The target is a methyl-accepting chemotaxis protein from Paenibacillus.

Target sequence: MTNKNELMTIVGQMADTLAQATERLSSVAQDSDSLARISQQLLAQSQTSNEDAKKTDEVLAFIRHVAGQTNLLGLNASIESARAGEMGRGFAVVASEIRKLSLDTISSAEKIQDILSNIRQTTDSISSTVREIHTIGQRQVTSAAGIEASMREIEAMSRQLSTFVSRL

Starting minibinder sequence: ARRRRSAAARARRRIRRLIRLIRIAGRFYDPERGERLIERLIAEYDANPGLFSAIASDEAFDALLDRL

Computed backbone of the complex, before any changes:
């Protein structure tokens, strides 16, 4: 009788532990759904970043073209100022400054293009990491389902044990 | 005479286009420097407009600037 009561207590504790484990598995399933949603959001953000980088590249190419043409016009202005002699001295200073501004503009645009290349590399790395997170989430769902199946088997054995103990 | 009037009209168009180019590059790199340079360019043009008549440009480049 005392041994029967101890066995019934152990079976009851098993049932409680299984219920808690099942509840924790439900939380894991919720977390897996959240990971999938967050992963999709991050991939969409990465796509937007790449599109913005492409648009910025186009603007920088335009700026370099403008600066190149400004430099050419500055060169022509330098030639005309030289041909004008003393009368062209003020214009020669302006022509020199036009060319300096043009070259500084090109250099600045190239530096921004380098930064933008680094941003695209970082965005690609984020996309790769997010795909890995998605894969981990899928494995988590599969693992939780396997554990849940094992819990049902243990629950069935617990019921069989409870019946056996009650006949003693 | 007609050729000289056409050259003066081209020079005036070229100076306006050059001002736009300097403004774009300046706004991108150094706006105050760009605007000071434009003021000096206008002053030099007003002092001797004939000097600018030979500044070269082309129609494709002017068309690009019109989209700005």
């Amino acid at each position: 009788m005392t041994n029967k009561n101890e066995l019934m207590t152990i079976v009851g504790q098993m049932a409680d532990t299984l219920a808690q484990a099942t509840e924790r598995l439900s939380s894991v399933a919720q977390d897996s759904d959240s990971l999938a949603r967050i992963s999709q959001q991050l991939l969409a953000q990465s796509q937007t970043s790449n599109e913005d980088a492409k648009k910025t590249d186009e603007v920088l190419a335009f700026i370099r073209h403008v600066a190149g043409q400004t430099n050419l016009l500055g060169l022509n202005a330098s030639i005309e100022s030289a041909r004008a002699g003393e009368m062209g001295r003020g214009f020669a200073v302006v022509a020199s400054e036009i060319r300096k501004l043009s070259l500084d503009t090109i250099s600045s645009a190239e530096k921004i293009q380098d930064i933008l290349s680094n941003i695209r590399q970082t965005t690609d790395s984020i996309s790769s990491t997010v795909r890995e997170i998605h894969t981990i989430g899928q494995r988590q769902v599969t693992s939780a389902a396997g554990i849940e199946a094992s819990m049902r088997e243990i629950e069935a054995m617990s019921r069989q044990l409870s019946t056996f103990v009650s006949r003693l | 005479a007609r050729r000289r009037r056409s050259a003066a009209a081209r020079a005036r168009r070229r100076i306006r286009r050059l001002i736009r180019l300097i403004r774009i590059a300046g706004r991108f790199y150094d706006p105050e420097r760009g605007e000071r340079l434009i003021e000096r360019l206008i002053a030099e043009y007003d002092a001797n407009p004939g000097l600018f008549s030979a500044i070269a440009s082309d129609e494709a480049f002017d068309a690009l600037l019109d989209r700005l």

All structures and binding outcomes here are model predictions, and experiments might show something different.

## Mutant 1: L41→F

L41, in the binder's second helix, rests against target V94. The predicted effect of L41→F is a decrease in binding relative to the starting design, which remains the running best. The mutant cannot be placed reliably on the target, so its contacts are unknown. An aromatic ring may fit beside V94 less well than the smaller leucine.

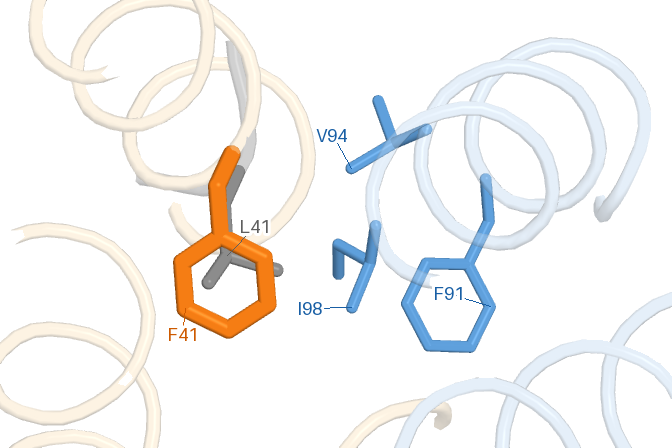
L41→F, with the old side chain in gray, the new one in orange, and target F91, V94 and I98 in blue. These views use one predicted model apiece and draw its polar contacts as dashes; the description keeps to bonds found in a majority of the models.

## Mutant 2: P31→R

Binder P31 sits in helix 2 and has no consistent contact with the target. Predicted binding after P31→R is stronger, and this mutant becomes the running best. The arginine finds no lasting partner on the target either, so contacts do not explain the gain. An effect on the binder's own backbone or charge is possible.

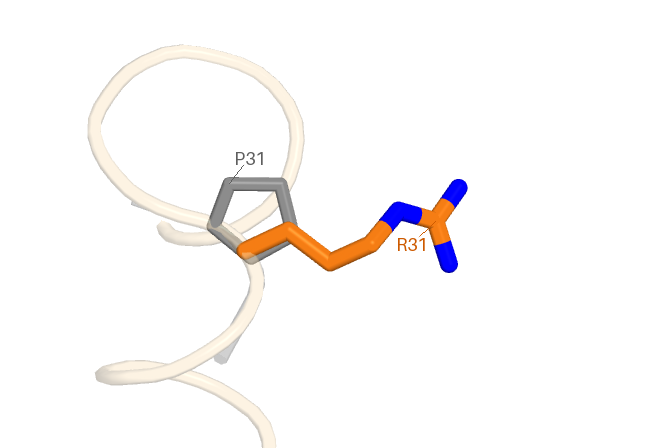
P31→R, with no target residue close enough to be drawn.

## Mutant 3: F28→M

F28, in binder helix 1, lies across target L60, I63, T105, S108, A109 and I112. With F28→M in place, binding is predicted to be far weaker than for the running best, so F28 stays. No dependable bound structure emerges. Methionine is also hydrophobic, which suggests that this patch needs the breadth and rigidity of the ring as well as its nonpolar character.

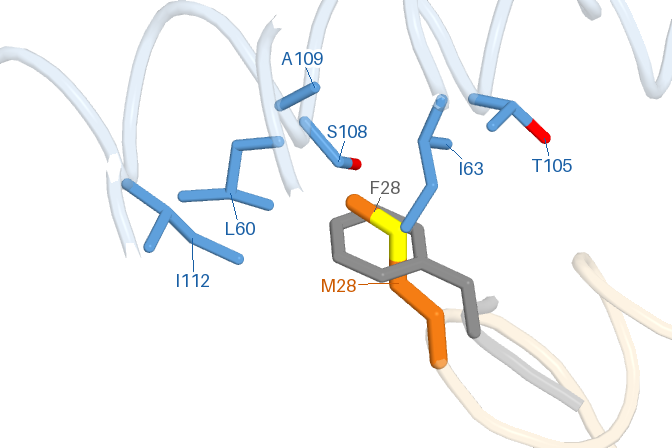
F28→M among target L60, I63, T105, S108, A109 and I112.

## Mutant 4: L21→H

L21, also in binder helix 1, touches target V66 and T70. The L21→H mutant is expected to bind less strongly than the running best and is set aside. Histidine reaches the same residues, while binder R33 now lies near the like charge of target K100. A polar ring probably suits the valine less well than leucine does, and the repulsion may add to the cost.

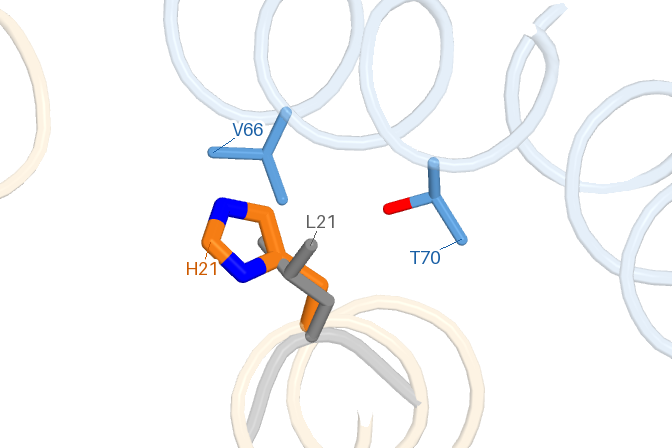
L21→H beside target V66 and T70.

## Mutant 5: L21→Q + F28→M

Both mutations fall in binder helix 1, where L21 meets target V66 and T70, and F28 covers the patch around target I63 and A109. The computed change for L21→Q + F28→M is a large decrease in binding, and neither is kept. The mutant's position on the target is uncertain. F28→M is very costly alone and could account for the loss, leaving the effect of glutamine unresolved.

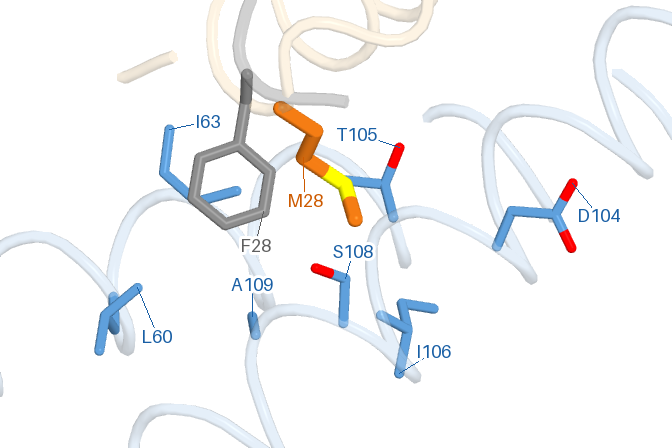
F28→M in the double mutant, laid onto the earlier design's pose, with target residues including L60, I63, T105 and A109.

## Mutant 6: L41→F + L68→N

Binder L41 contacts target V94, while L68, in the binder's terminal loop, contacts target F62. Modelled binding after L41→F + L68→N is weaker, so both leucines remain. Here F41 does reach target V94, as does binder R40, but N68 has no stable contact and binder L21 loses target T70. Because L41→F is unfavorable alone, the decline cannot be assigned to the missing F62 contact.

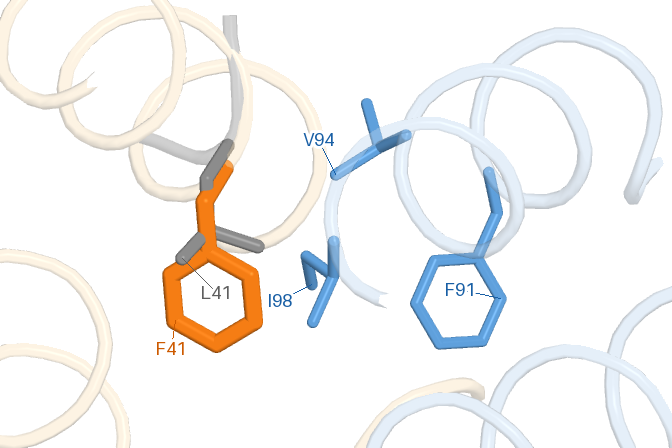
L41→F in the double mutant, with target F91, V94 and I98.

## Mutant 7: D58→R

D58 lies in a binder loop and makes no persistent contact with the target. With D58→R in place, predicted binding is much weaker than for the running best, and the mutation is dropped. There is no trustworthy bound arrangement to explain this. The aspartate may support the loop's shape, or a long, positive side chain may be poorly tolerated here.

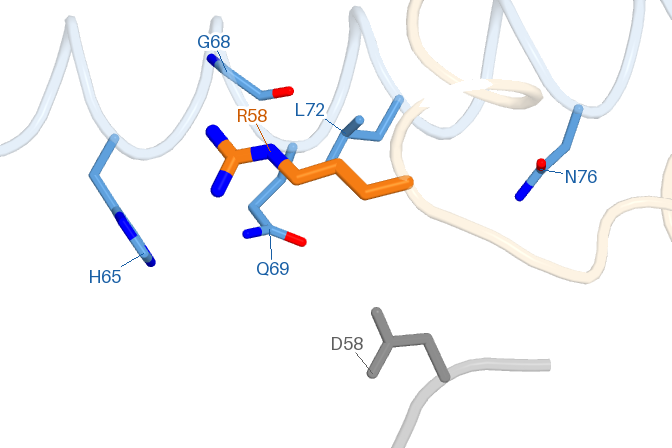
D58→R laid onto the earlier design's pose, near target H65, G68, Q69, L72 and N76.

## Mutant 8: E44→R

E44, in binder helix 2, sits against target G90 and F91 and forms a hydrogen bond with the F91 backbone. The E44→R mutant is predicted to bind far less strongly than the running best, which keeps its glutamate. The new contacts cannot be established. A carboxylate can accept a hydrogen bond from a backbone amide, whereas arginine's side chain is a donor, so the swap plausibly removes an anchor.

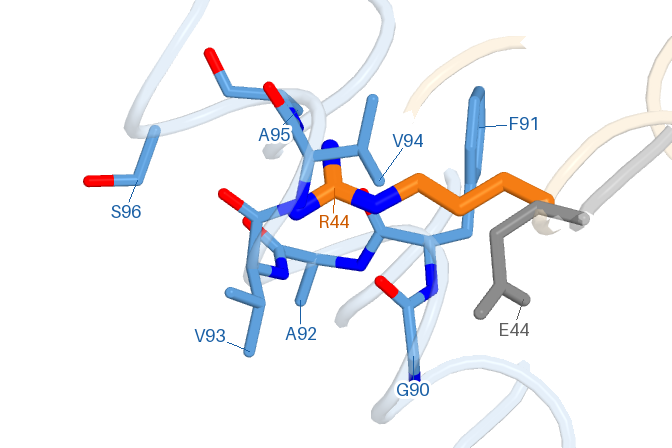
E44→R overlaid on the earlier design's pose, with target residues G90 through S96.

## Mutant 9: L51→F

L51, in binder helix 3, leans on target F91. For L51→F, the predicted change in binding is a decrease, and leucine is retained. The ring keeps F91 and adds target A84. Binder L41 also reaches F91, and the contact with target E80 passes from binder A54 to I55. These shifts suggest that the bulkier residue displaces its neighbors, adding contacts without improving the fit.

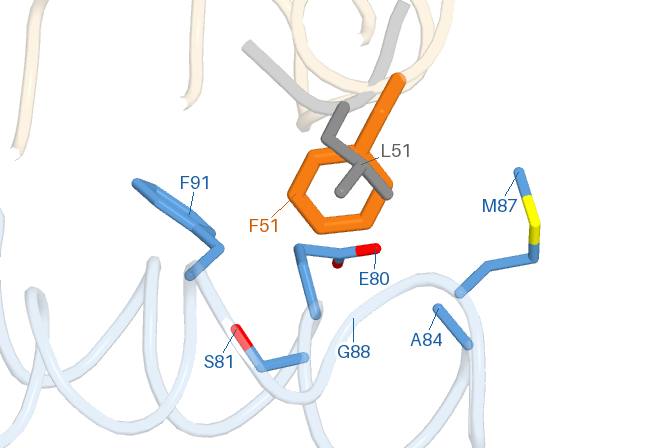
L51→F with target residues including E80, A84 and F91.

## Mutant 10: R33→S + F61→L

In binder helix 2, R33 lies against target L101 and forms a salt bridge with target D104. F61, in binder helix 4, touches target Q69 and L73. Binding after R33→S + F61→L is computed to be far weaker, and the pair is discarded. No reliable complex results. Losing the salt bridge, shrinking the aromatic side chain, or both could be responsible.

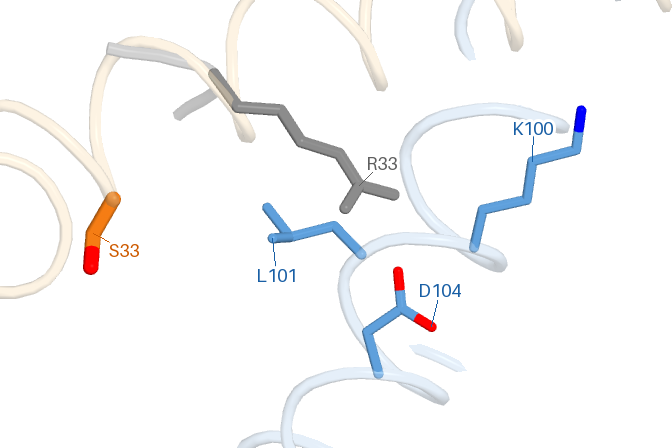
R33→S in the double mutant, laid onto the earlier design's pose beside target K100, L101 and D104.

## Mutant 11: L18→Y

L18, in binder helix 1, makes a hydrophobic contact with target L73. With L18→Y in place, binding is expected to be much weaker than for the running best, so L18 stays. Tyrosine still touches L73, hydrogen-bonds to its backbone and reaches target I98. Those contacts alone do not explain the loss, but accommodating a large ring and its hydroxyl may cost more than the new bond returns.

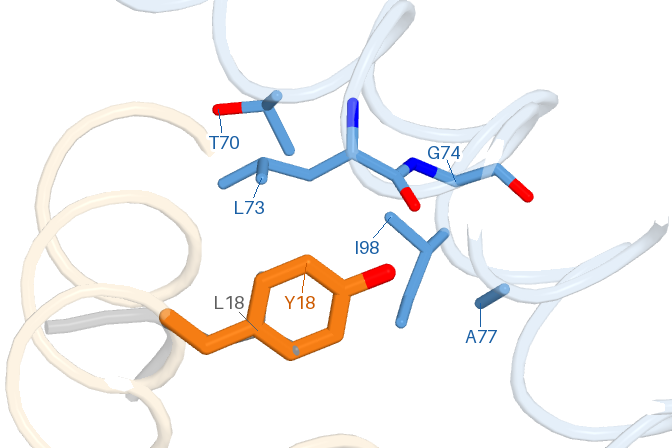
L18→Y among target T70, L73, G74, A77 and I98.

## Mutant 12: L37→R

L37, in binder helix 2, nestles among target V94, E97, I98 and L101. The L37→R mutant is modelled as binding far less strongly than the running best and is not carried forward. Its placement is unresolved. Although E97 offers an opposite charge, the rest of this patch is hydrophobic, and burying arginine there is probably expensive.

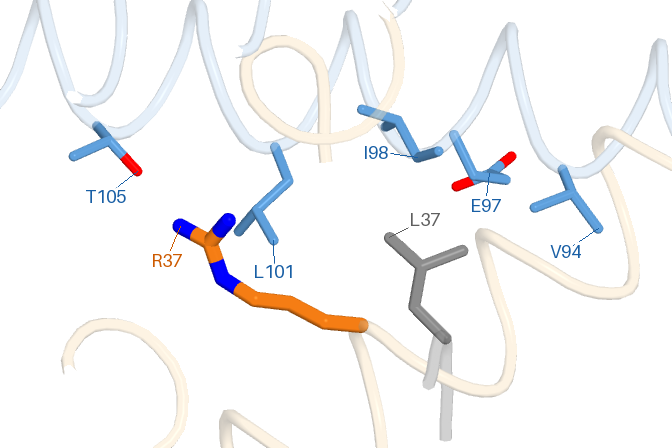
L37→R superimposed on the earlier design's pose, with target V94, E97, I98, L101 and T105.

## Mutant 13: A54→K + A56→R

Binder A54, in helix 3, touches target E80, and binder A56, in the following loop, touches target N76. The predicted change for A54→K + A56→R is an increase in binding, and both join P31→R in the running best.

K54 lies against E80, while R56 has a backbone hydrogen bond with N76. Binder R17 also gains target L73, and binder F61 gains target V66. Lysine may complement the negative charge of E80, though no salt bridge appears. Neither mutation is tested alone, so the credit belongs to the pair.

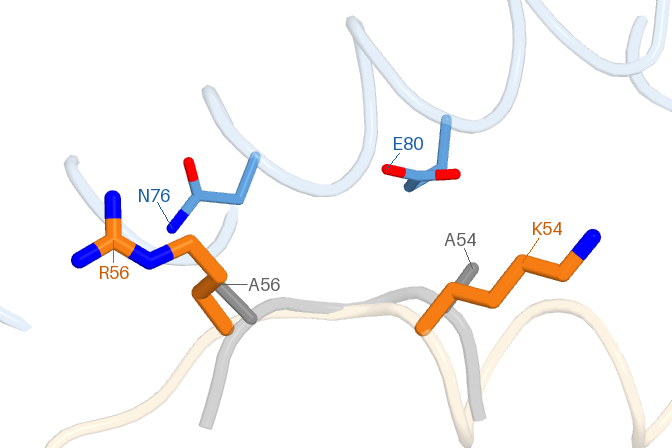
A54→K + A56→R beside target N76 and E80.

## Mutant 14: A25→L

A25, in binder helix 1, touches only target T105. Predicted binding after A25→L is stronger, and the mutation is added to the running best.

Leucine spans target V66, A67, T70, L101, S102 and T105, probably filling space between the target's helices that alanine leaves open. Elsewhere, binder Y29 picks up target L101 and binder L37 regains target V94, while binder R17, I24 and F28 lose target L73, V66 and S108, respectively. The added nonpolar burial appears to outweigh these losses.

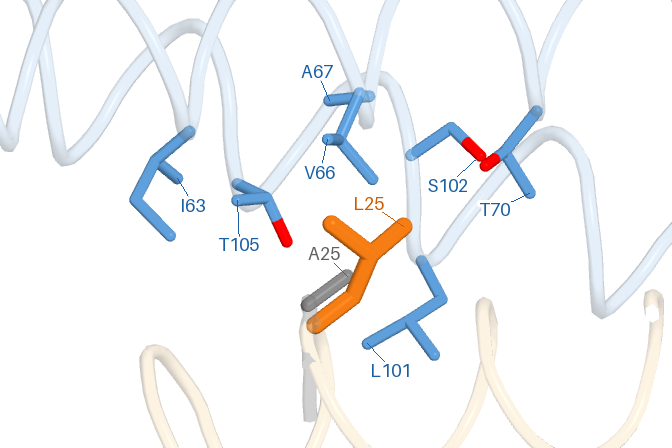
A25→L among target I63, V66, A67, T70, L101, S102 and T105.

## Mutant 15: R33→E + D58→A

Binder R33 contacts target L101 and pairs with target D104, while D58 in the binder's loop now grazes target Q69. With R33→E + D58→A in place, computed binding is far weaker than for the running best, and neither mutation is kept. The bound arrangement is too uncertain to interpret. Glutamate could turn attraction to D104 into repulsion, but the D58→R result suggests that losing the aspartate may matter too.

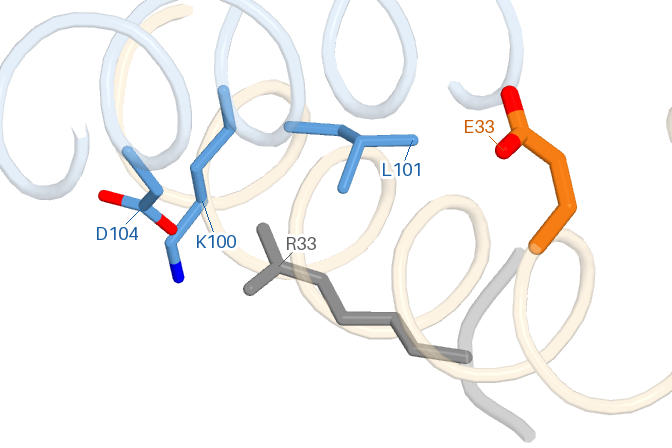
R33→E in the double mutant, laid onto the earlier design's pose near target K100, L101 and D104.

## Mutant 16: I24→T

I24, in binder helix 1, only brushes target I63 and V66. The I24→T mutant is predicted to bind much less strongly than the running best, so isoleucine remains. Threonine settles against V66, and binder Y29 and L37 gain target T105 and L101, respectively. However, binder L25 loses target S102, and binder F28 loses target L60 and T105. The smaller, more polar residue may change how helix 1 sits and loosen its neighbors' packing.

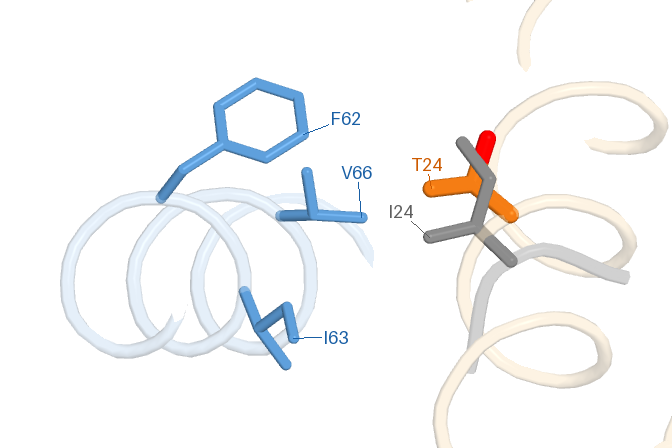
I24→T beside target F62, I63 and V66.

## Mutant 17: A47→R + L68→Q

Binder A47, in helix 2, has no regular partner on the target, and the binder's terminal L68 rests on target F62. Predicted binding for A47→R + L68→Q is essentially unchanged, and the running best stands. R47 likewise finds no partner, while Q68 keeps the F62 contact. Both positions seem tolerant of these replacements, although opposing effects could be cancelling.

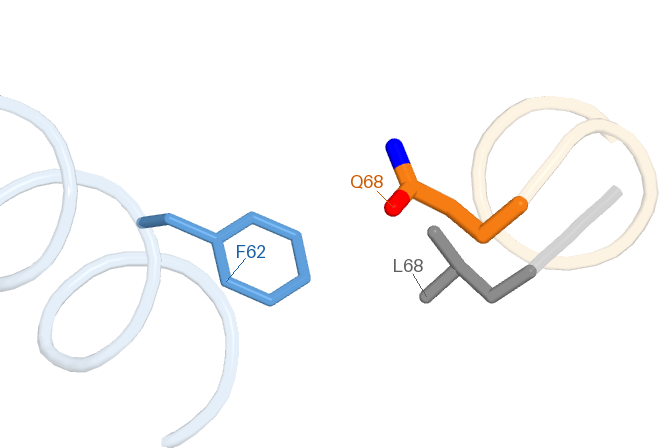
L68→Q beside target F62.

## The design and its interface

The overall best is mutant 14, which carries A25→L + P31→R + A54→K + A56→R. It is predicted to bind far more strongly than the starting design, and its interface is modelled with confidence.

Final sequence: ARRRRSAAARARRRIRRLIRLIRILGRFYDRERGERLIERLIAEYDANPGLFSKIRSDEAFDALLDRL

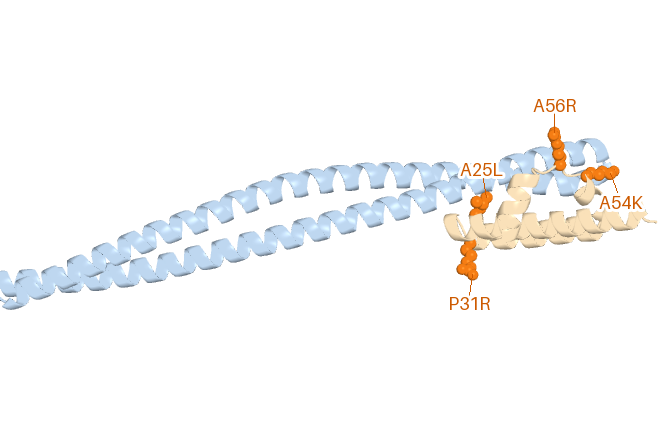
The final complex, with the target in pale blue, the binder in pale orange, and side chains that differ from the start as orange spheres.

The predictions favor a closely fitted hydrophobic face on binder helix 1. It centers on leucine at 25, bridging the target's V66 and L101 surfaces, and phenylalanine at 28, covering the patch around target I63 and A109. Aliphatic residues at binder positions 18, 21 and 24 fare better than the more polar replacements tried. Along helices 2 and 3, leucine is favored at 37, 41 and 51, facing the target surface around F91, V94 and I98.

Around this core, the predictions favor keeping binder E44 for its hydrogen bond to the target F91 backbone, and taking binder K54 and R56 together opposite target E80 and N76. Binder R33, paired with target D104, and the aromatic binder F61 also look worth keeping, though that evidence comes only from double mutants. Binder R31 and D58 are favored despite little or no direct contact.

The predictions argue against giving up the ring at binder position 28, placing arginine at 37, 44 or 58, and enlarging the leucines at 18, 41 or 51 into aromatics. Within the hydrophobic face, they reward extra bulk only at 25, where a small residue appears to leave room to fill.